The target is the bacterial nitrate reductase molybdenum cofactor assembly chaperone.

Target sequence: MSMQQSYHALARLFEYPQEREQLLASYDALSSYLRRSGIESRAHLFGEMLENCTLAELQEDYVARFDFNPAAAPYLGHHLYGDNQKKGGYMIQVKQEYGRHDFDAPGDELPDHLGVLLAFLAHLARRGEDGFRREFIEKLVLPGINKLLGSSIERDPSPWLTLVEAAELLCSADCREEATC

Starting binder sequence: MSEEEKEELREYLKEFEYYRSEIIKIAYESDDPDYEKIVEFLRNPLAEIRSKNWREAFRELLEFMEELLERLRRR

Structure prediction before any mutation:
């Protein structure tokens, strides 16, 4: 299991759930990579939700957690800038990097959606653009993930939050690989 | 909540996701002058909804999204 495959799997888990089998396959890929890499995460709570919920229940929870909850909404420009005009600049910058790196972003989701950004990281990993990938993470991804995690802490959070935590852990581990420890 | 109300809610959520996906497809590809407002709406769809009743709130939201989609498609 590679870093590219783990970013891809996590990106798929942030899509609106349409097929239970696809969710299970993506979770298994992510979970295997986290264990093999020694990354401690709470993503097993998401795995438990997959085992205990119907597709309809997963779809309802996704919408409630991500589409109707601005504190957890997975749009990094929103968390970095709120209603600031710099949010527009962030969106333009992200779209420019997608074009510059030949990434065909999905047309049915906003460019700063965490799932789209993770798919971009998988794309960069596949192309071997490691230096740029790590710089992009440090400047444009991790700061947004950290804001999202800070704003989404709740007394009773959805297991979807553990996937956001997993994204932070994967990105942090990726950046540490550049620094020889 | 009754079984009929639960099923009604599920249908509202499916309609919401359909409209959301279609609006993004058009807004993402277009030079619509309201693009930034559309993005802001999609990130917090309930911000301007005045109804406290969940059924009325969803009807208000979906009616707005349908009108927005129809406007975008006319371009």

All structures and binding outcomes here are predicted from models of the target–binder complex, not measured.

## Design 1: Y28W, W54L, F58V

The binder edits Y28W, W54L and F58V are together favored by the calculation and become the running best. In the first helix, W28 keeps the tyrosine's contacts with target K95, G107 and P111, and its larger ring also reaches A105. In the third helix, V58 still meets target F68, while position 54 has no lasting contact before or after. No single edit can be credited.

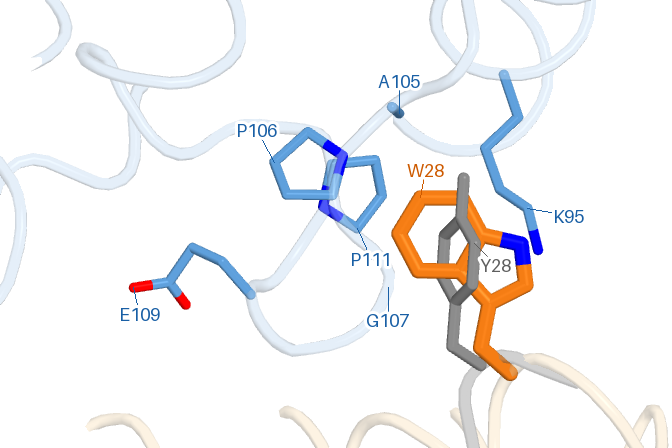
Y28W beside target K95, A105, G107 and P111, with the old side chain gray, the new one orange and target residues blue. Dashes in these pictures mark polar contacts in a single prediction; the text follows the consensus of the predictions, so the two can differ.

## Design 2: R10H

R10H is expected to help and is carried forward. In the binder's first helix, arginine forms a salt bridge with target E60. Histidine replaces this with hydrogen bonds to Q59 and E60 and rests against A56 and Q59, suggesting that a compact polar ring fits this stretch of target helix better.

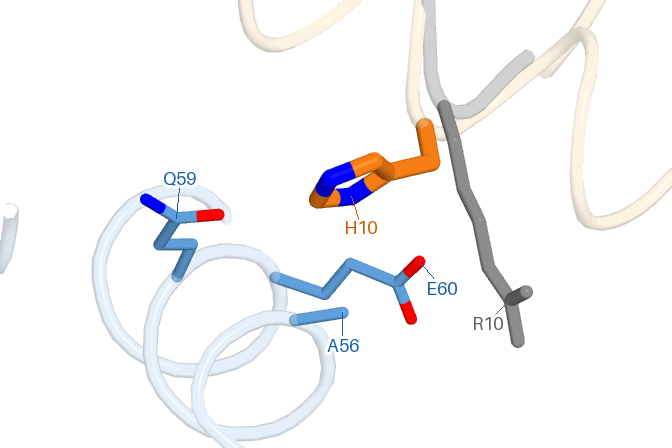
R10H with target A56, Q59 and E60.

## Design 3: S21K, Y35V, N44I

The calculation strongly disfavors S21K, Y35V and N44I together. In the running best, binder S21 grazes target D108, Y35 lies at the edge of M91, L110 and P111, and loop residue N44 contacts P70. The variant cannot be placed reliably, so the cause is unresolved.

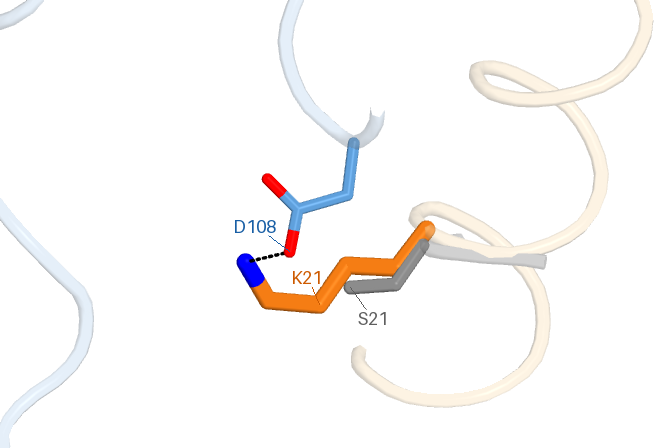
S21K near target D108.

## Design 4: H10Y, W28V, L42H

Combining H10Y, W28V and L42H is expected to hurt considerably. Binder Y10 touches target A56 and E60 but lacks the histidine's hydrogen bonds, and the short V28 loses target K95. H42 puts a polar ring in place of leucine, only brushing target D67, Y75 and L110. Any of these changes could contribute.

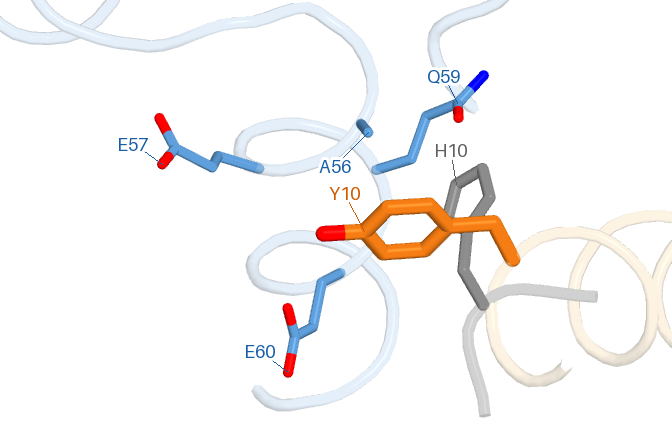
H10Y beside target A56, Q59 and E60.

## Design 5: R20P, I24L, P45E

R20P, I24L and P45E are heavily disfavored as a set, and the model gives no dependable complex. The edits remove binder R20's salt bridges to target D67 and E109, reshape I24 against the D108–L110 loop, and put an acid where P45 meets D67 and F68. Charge repulsion and a proline-disrupted first helix are both plausible causes.

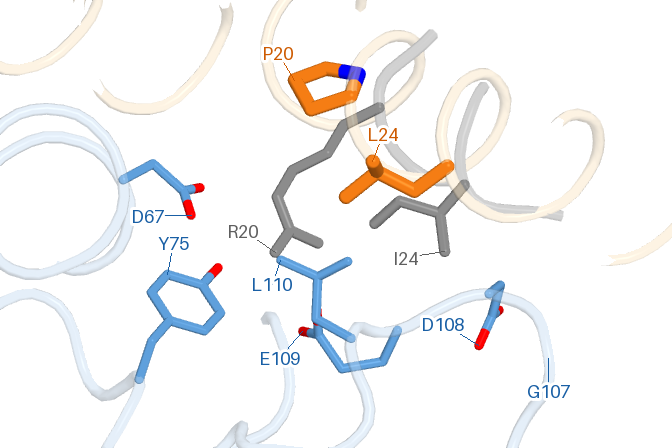
R20P and I24L, laid onto the earlier design's pose, with target D67, Y75 and D108–L110.

## Design 6: H10N, E36R, P45T

With H10N, E36R and P45T, the calculation strongly disfavors the binder and leaves its placement uncertain. Beforehand, binder H10 hydrogen-bonds to target Q59 and E60, E36 skims G88, and P45 lies against D67 and F68. Losing the histidine ring or the rigid proline may matter, but the effects cannot be separated.

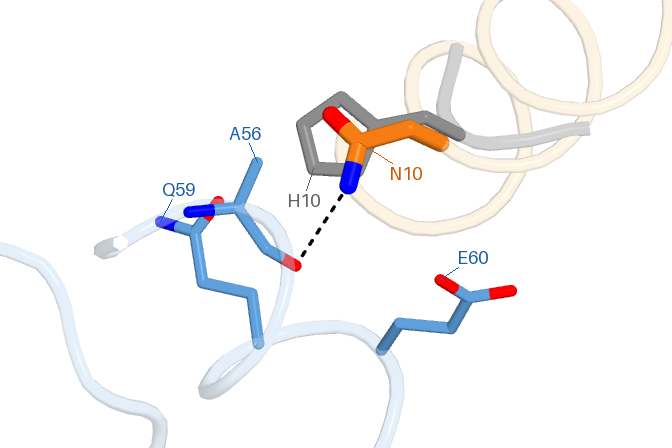
H10N near target A56, Q59 and E60.

## Design 7: L46Q

L46Q alone is expected to hurt substantially. Leucine in this binder loop lies against target F68, and glutamine keeps that contact while adding P70. The contacts alone do not explain the setback, though a polar amide is probably a poorer cover for an aromatic ring.

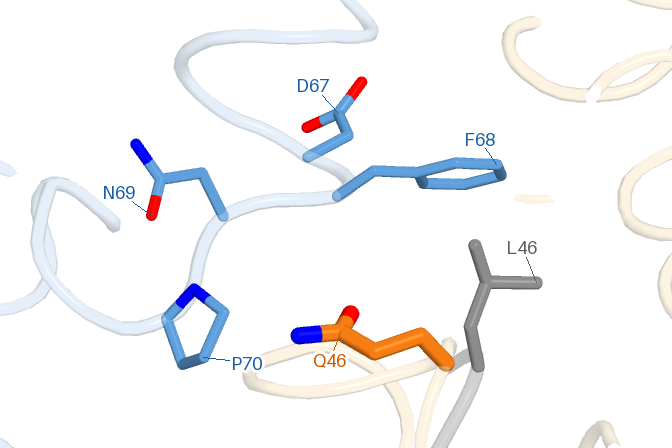
L46Q beside target F68 and P70.

## Design 8: E17F, R20K, S21A

E17F, R20K and S21A, all in the first helix, are jointly favored and give the new running best. Binder E17 sits close to the like-charged target D67, whereas F17 lies against D67 and Y62 while retaining Y16 and V63. K20 preserves the salt bridges to target D67 and E109 and the hydrogen bond to Y75, and A21 settles against D108. Relief of repulsion is a plausible, though not isolated, explanation.

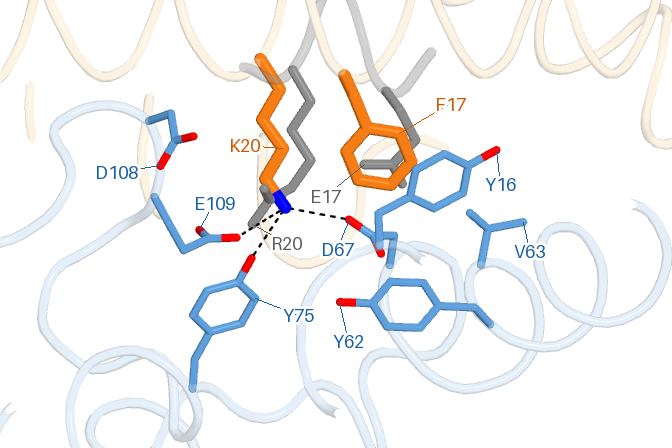
E17F and R20K among target Y16, Y62, V63, D67, Y75 and E109.

## Design 9: F16R

The calculation strongly disfavors F16R and finds no reliable arrangement of the complex. Binder F16 lies against target D67 and F68. Arginine could in principle pair with the acid, but the result suggests that nonpolar packing beside F68 matters more.

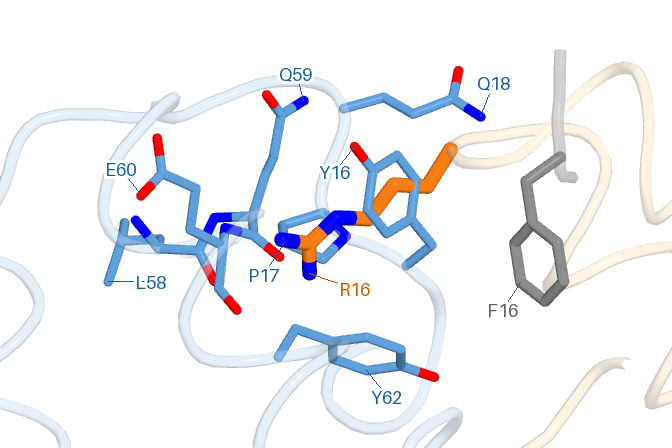
F16R, laid onto the earlier design's pose, near target Y16, Q59, E60 and Y62.

## Design 10: R43K

R43K is expected to make little difference and is not kept. In the binder's second helix, arginine contacts target Y75, H78 and the like-charged K87. Lysine retains Y75 and exchanges the others for L110 and a salt bridge to D112, apparently an even trade.

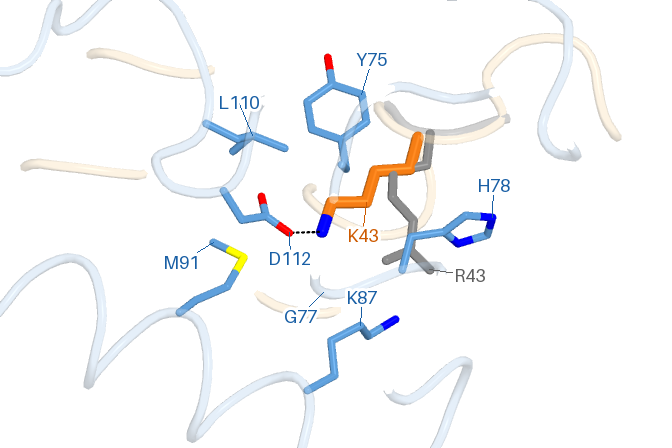
R43K among target Y75, H78, K87, L110 and D112.

## Design 11: F17M

The calculation is essentially neutral on F17M, so F17 stays. Methionine keeps target Y16 and V63 but loses Y62 and D67. The position appears to accept a large nonpolar side chain without needing a ring.

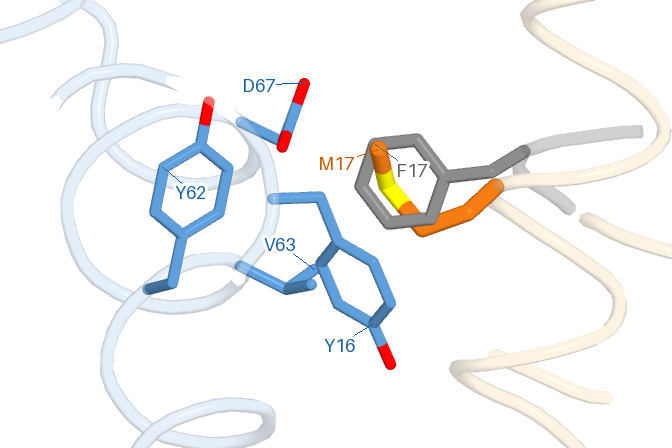
F17M with target Y16, Y62, V63 and D67.

## Design 12: K20H

K20H is expected to hurt badly. Lysine's salt bridges to target D67 and E109 and its hydrogen bond to Y75 disappear, leaving only glancing contacts with Y75, D108 and E109. Histidine is shorter and mostly uncharged, so this acidic site likely needs the reach and charge that lysine and arginine share.

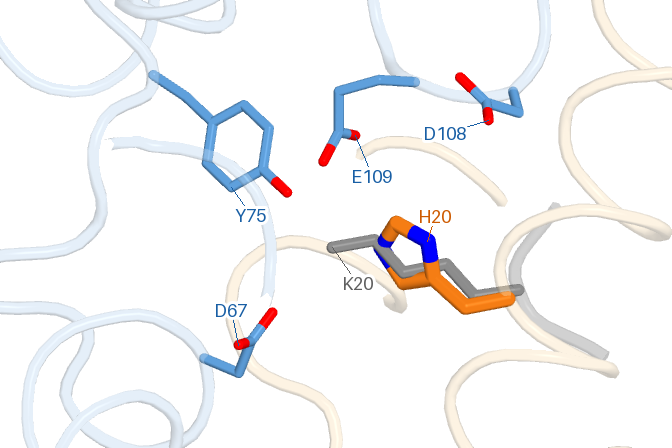
K20H near target D67, Y75, D108 and E109.

## Design 13: L13F

L13F is neither favored nor disfavored and is not adopted. Both binder side chains touch target V63, with phenylalanine trading F68 for E60, while binder H10 loses its hydrogen bond to E60. The extra bulk seems tolerated without net benefit.

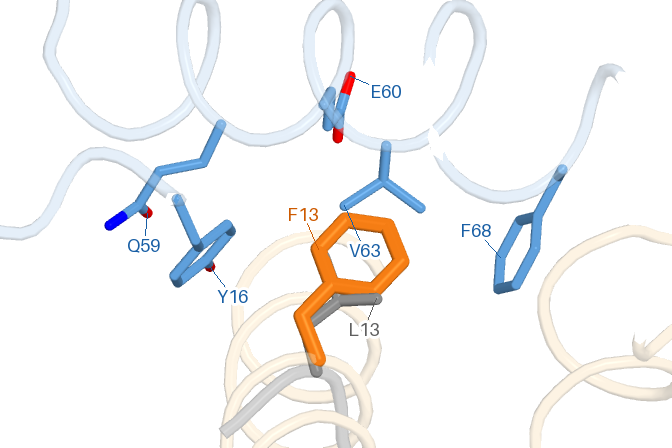
L13F beside target E60, V63 and F68.

## Design 14: E36Q

E36Q leaves the prediction about the same, and the running best stands. Neither side chain at this second-helix position holds a lasting contact with the target, which may be why removing the charge matters little.

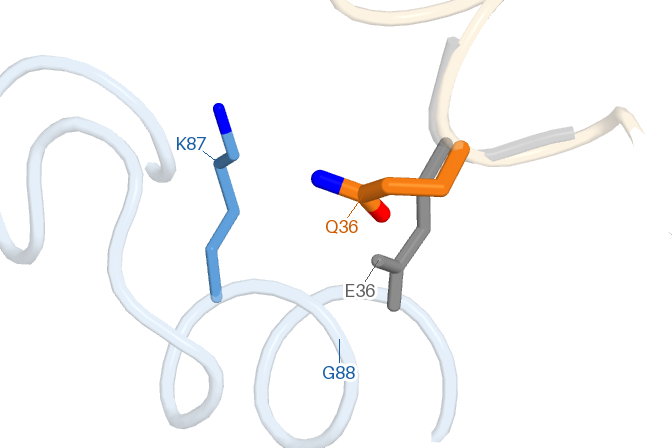
E36Q near target K87 and G88.

## Design 15: K6R

K6R is favored by the calculation and joins the running best. Near the start of the binder's first helix, lysine has no persistent target contact, whereas arginine forms a salt bridge with target E60, probably aided by its longer reach and broad charged tip. Binder H10 also regains its hydrogen bond to target Q59, and W28 gains a backbone hydrogen bond with target K95.

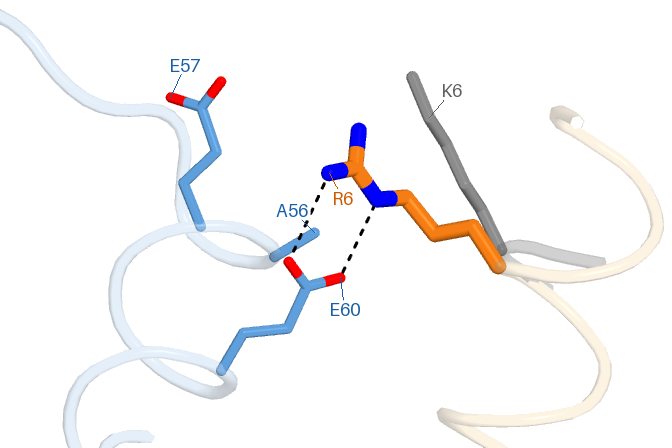
K6R with target A56, E57 and E60.

## Design 16: L13F, L46Q, I49G

Together, L13F, L46Q and I49G are expected to hurt. Binder F13 extends from target V63 to Y16, Q59 and E60, but Q46 leaves F68 and only grazes P70. Position 49 stays clear of the target. Binder P45 also loses F68, and K20 loses its salt bridge to E109. The earlier single edits make L46Q the likelier cause, although glycine may also loosen the loop.

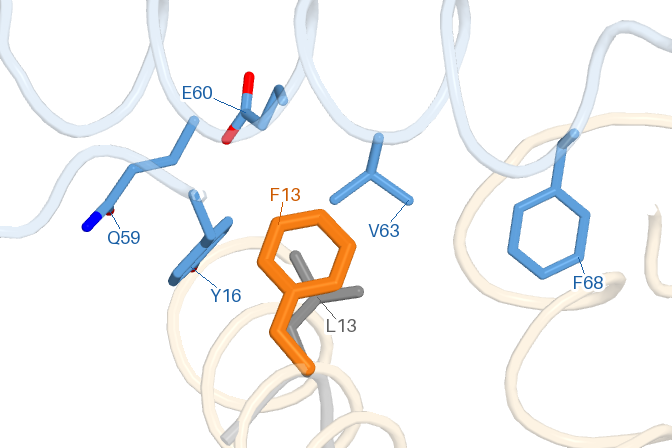
L13F among target Y16, Q59, E60, V63 and F68.

## Design 17: P45F

P45F is strongly disfavored and is not kept. Proline rests against target F68, but phenylalanine makes no stable target contact. Binder R43 and N44 also lose target H78 and P70, respectively, while binder A47 takes up P70. This shift suggests that proline shapes the loop for its site.

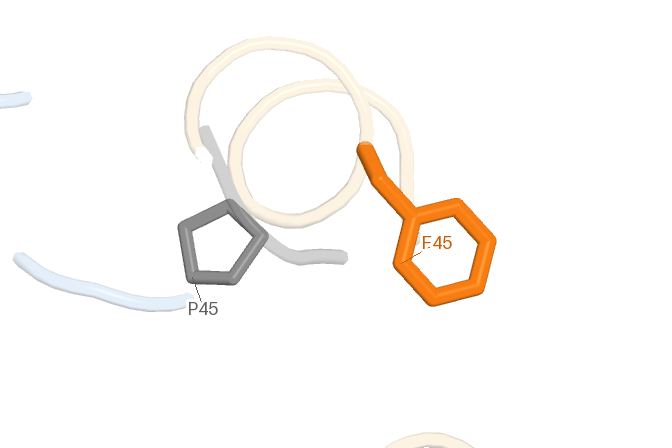
P45F, with the old binder laid onto the new pose and no target residue close enough to draw.

## Final design

Design 15 is the overall best and is strongly favored over the starting binder, with a confidently modeled interface. It carries K6R, R10H, E17F, R20K, S21A, Y28W, W54L and F58V.

Final binder sequence: MSEEEREELHEYLKEFFYYKAEIIKIAWESDDPDYEKIVEFLRNPLAEIRSKNLREAVRELLEFMEELLERLRRR

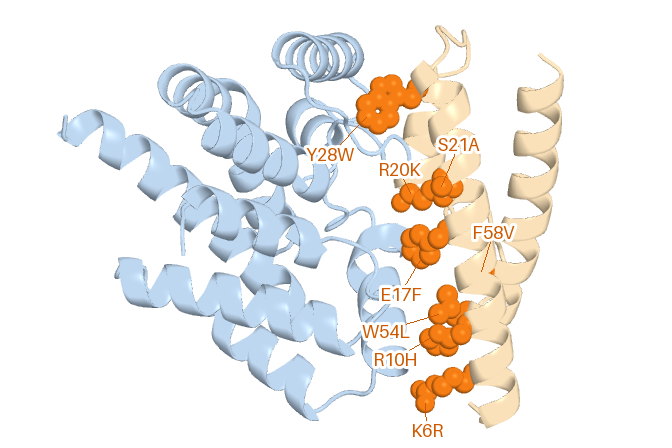
The final complex, with the target pale blue, the binder pale orange and side chains that differ from the start as orange spheres.

## What the predictions favor

The predictions favor nonpolar cover around target F68, supplied by binder F16, P45, L46, L54, V58 and L61. Near target V63, position 13 accepts leucine or phenylalanine, and position 17 phenylalanine or methionine. Binder I24 and W28 cover the target's G107–P111 loop, although their individual contributions are untested.

The target's acidic sites favor well-placed polar partners: lysine or arginine at binder position 20 for D67 and E109, arginine at 6 for E60, and histidine at 10 for Q59 and E60. Position 43 takes either arginine or lysine beside target Y75.

The calculation argues against arginine at binder position 16, glutamine at 46, histidine at 20 and phenylalanine in place of P45. An acid at position 17, next to target D67, is probably also best avoided.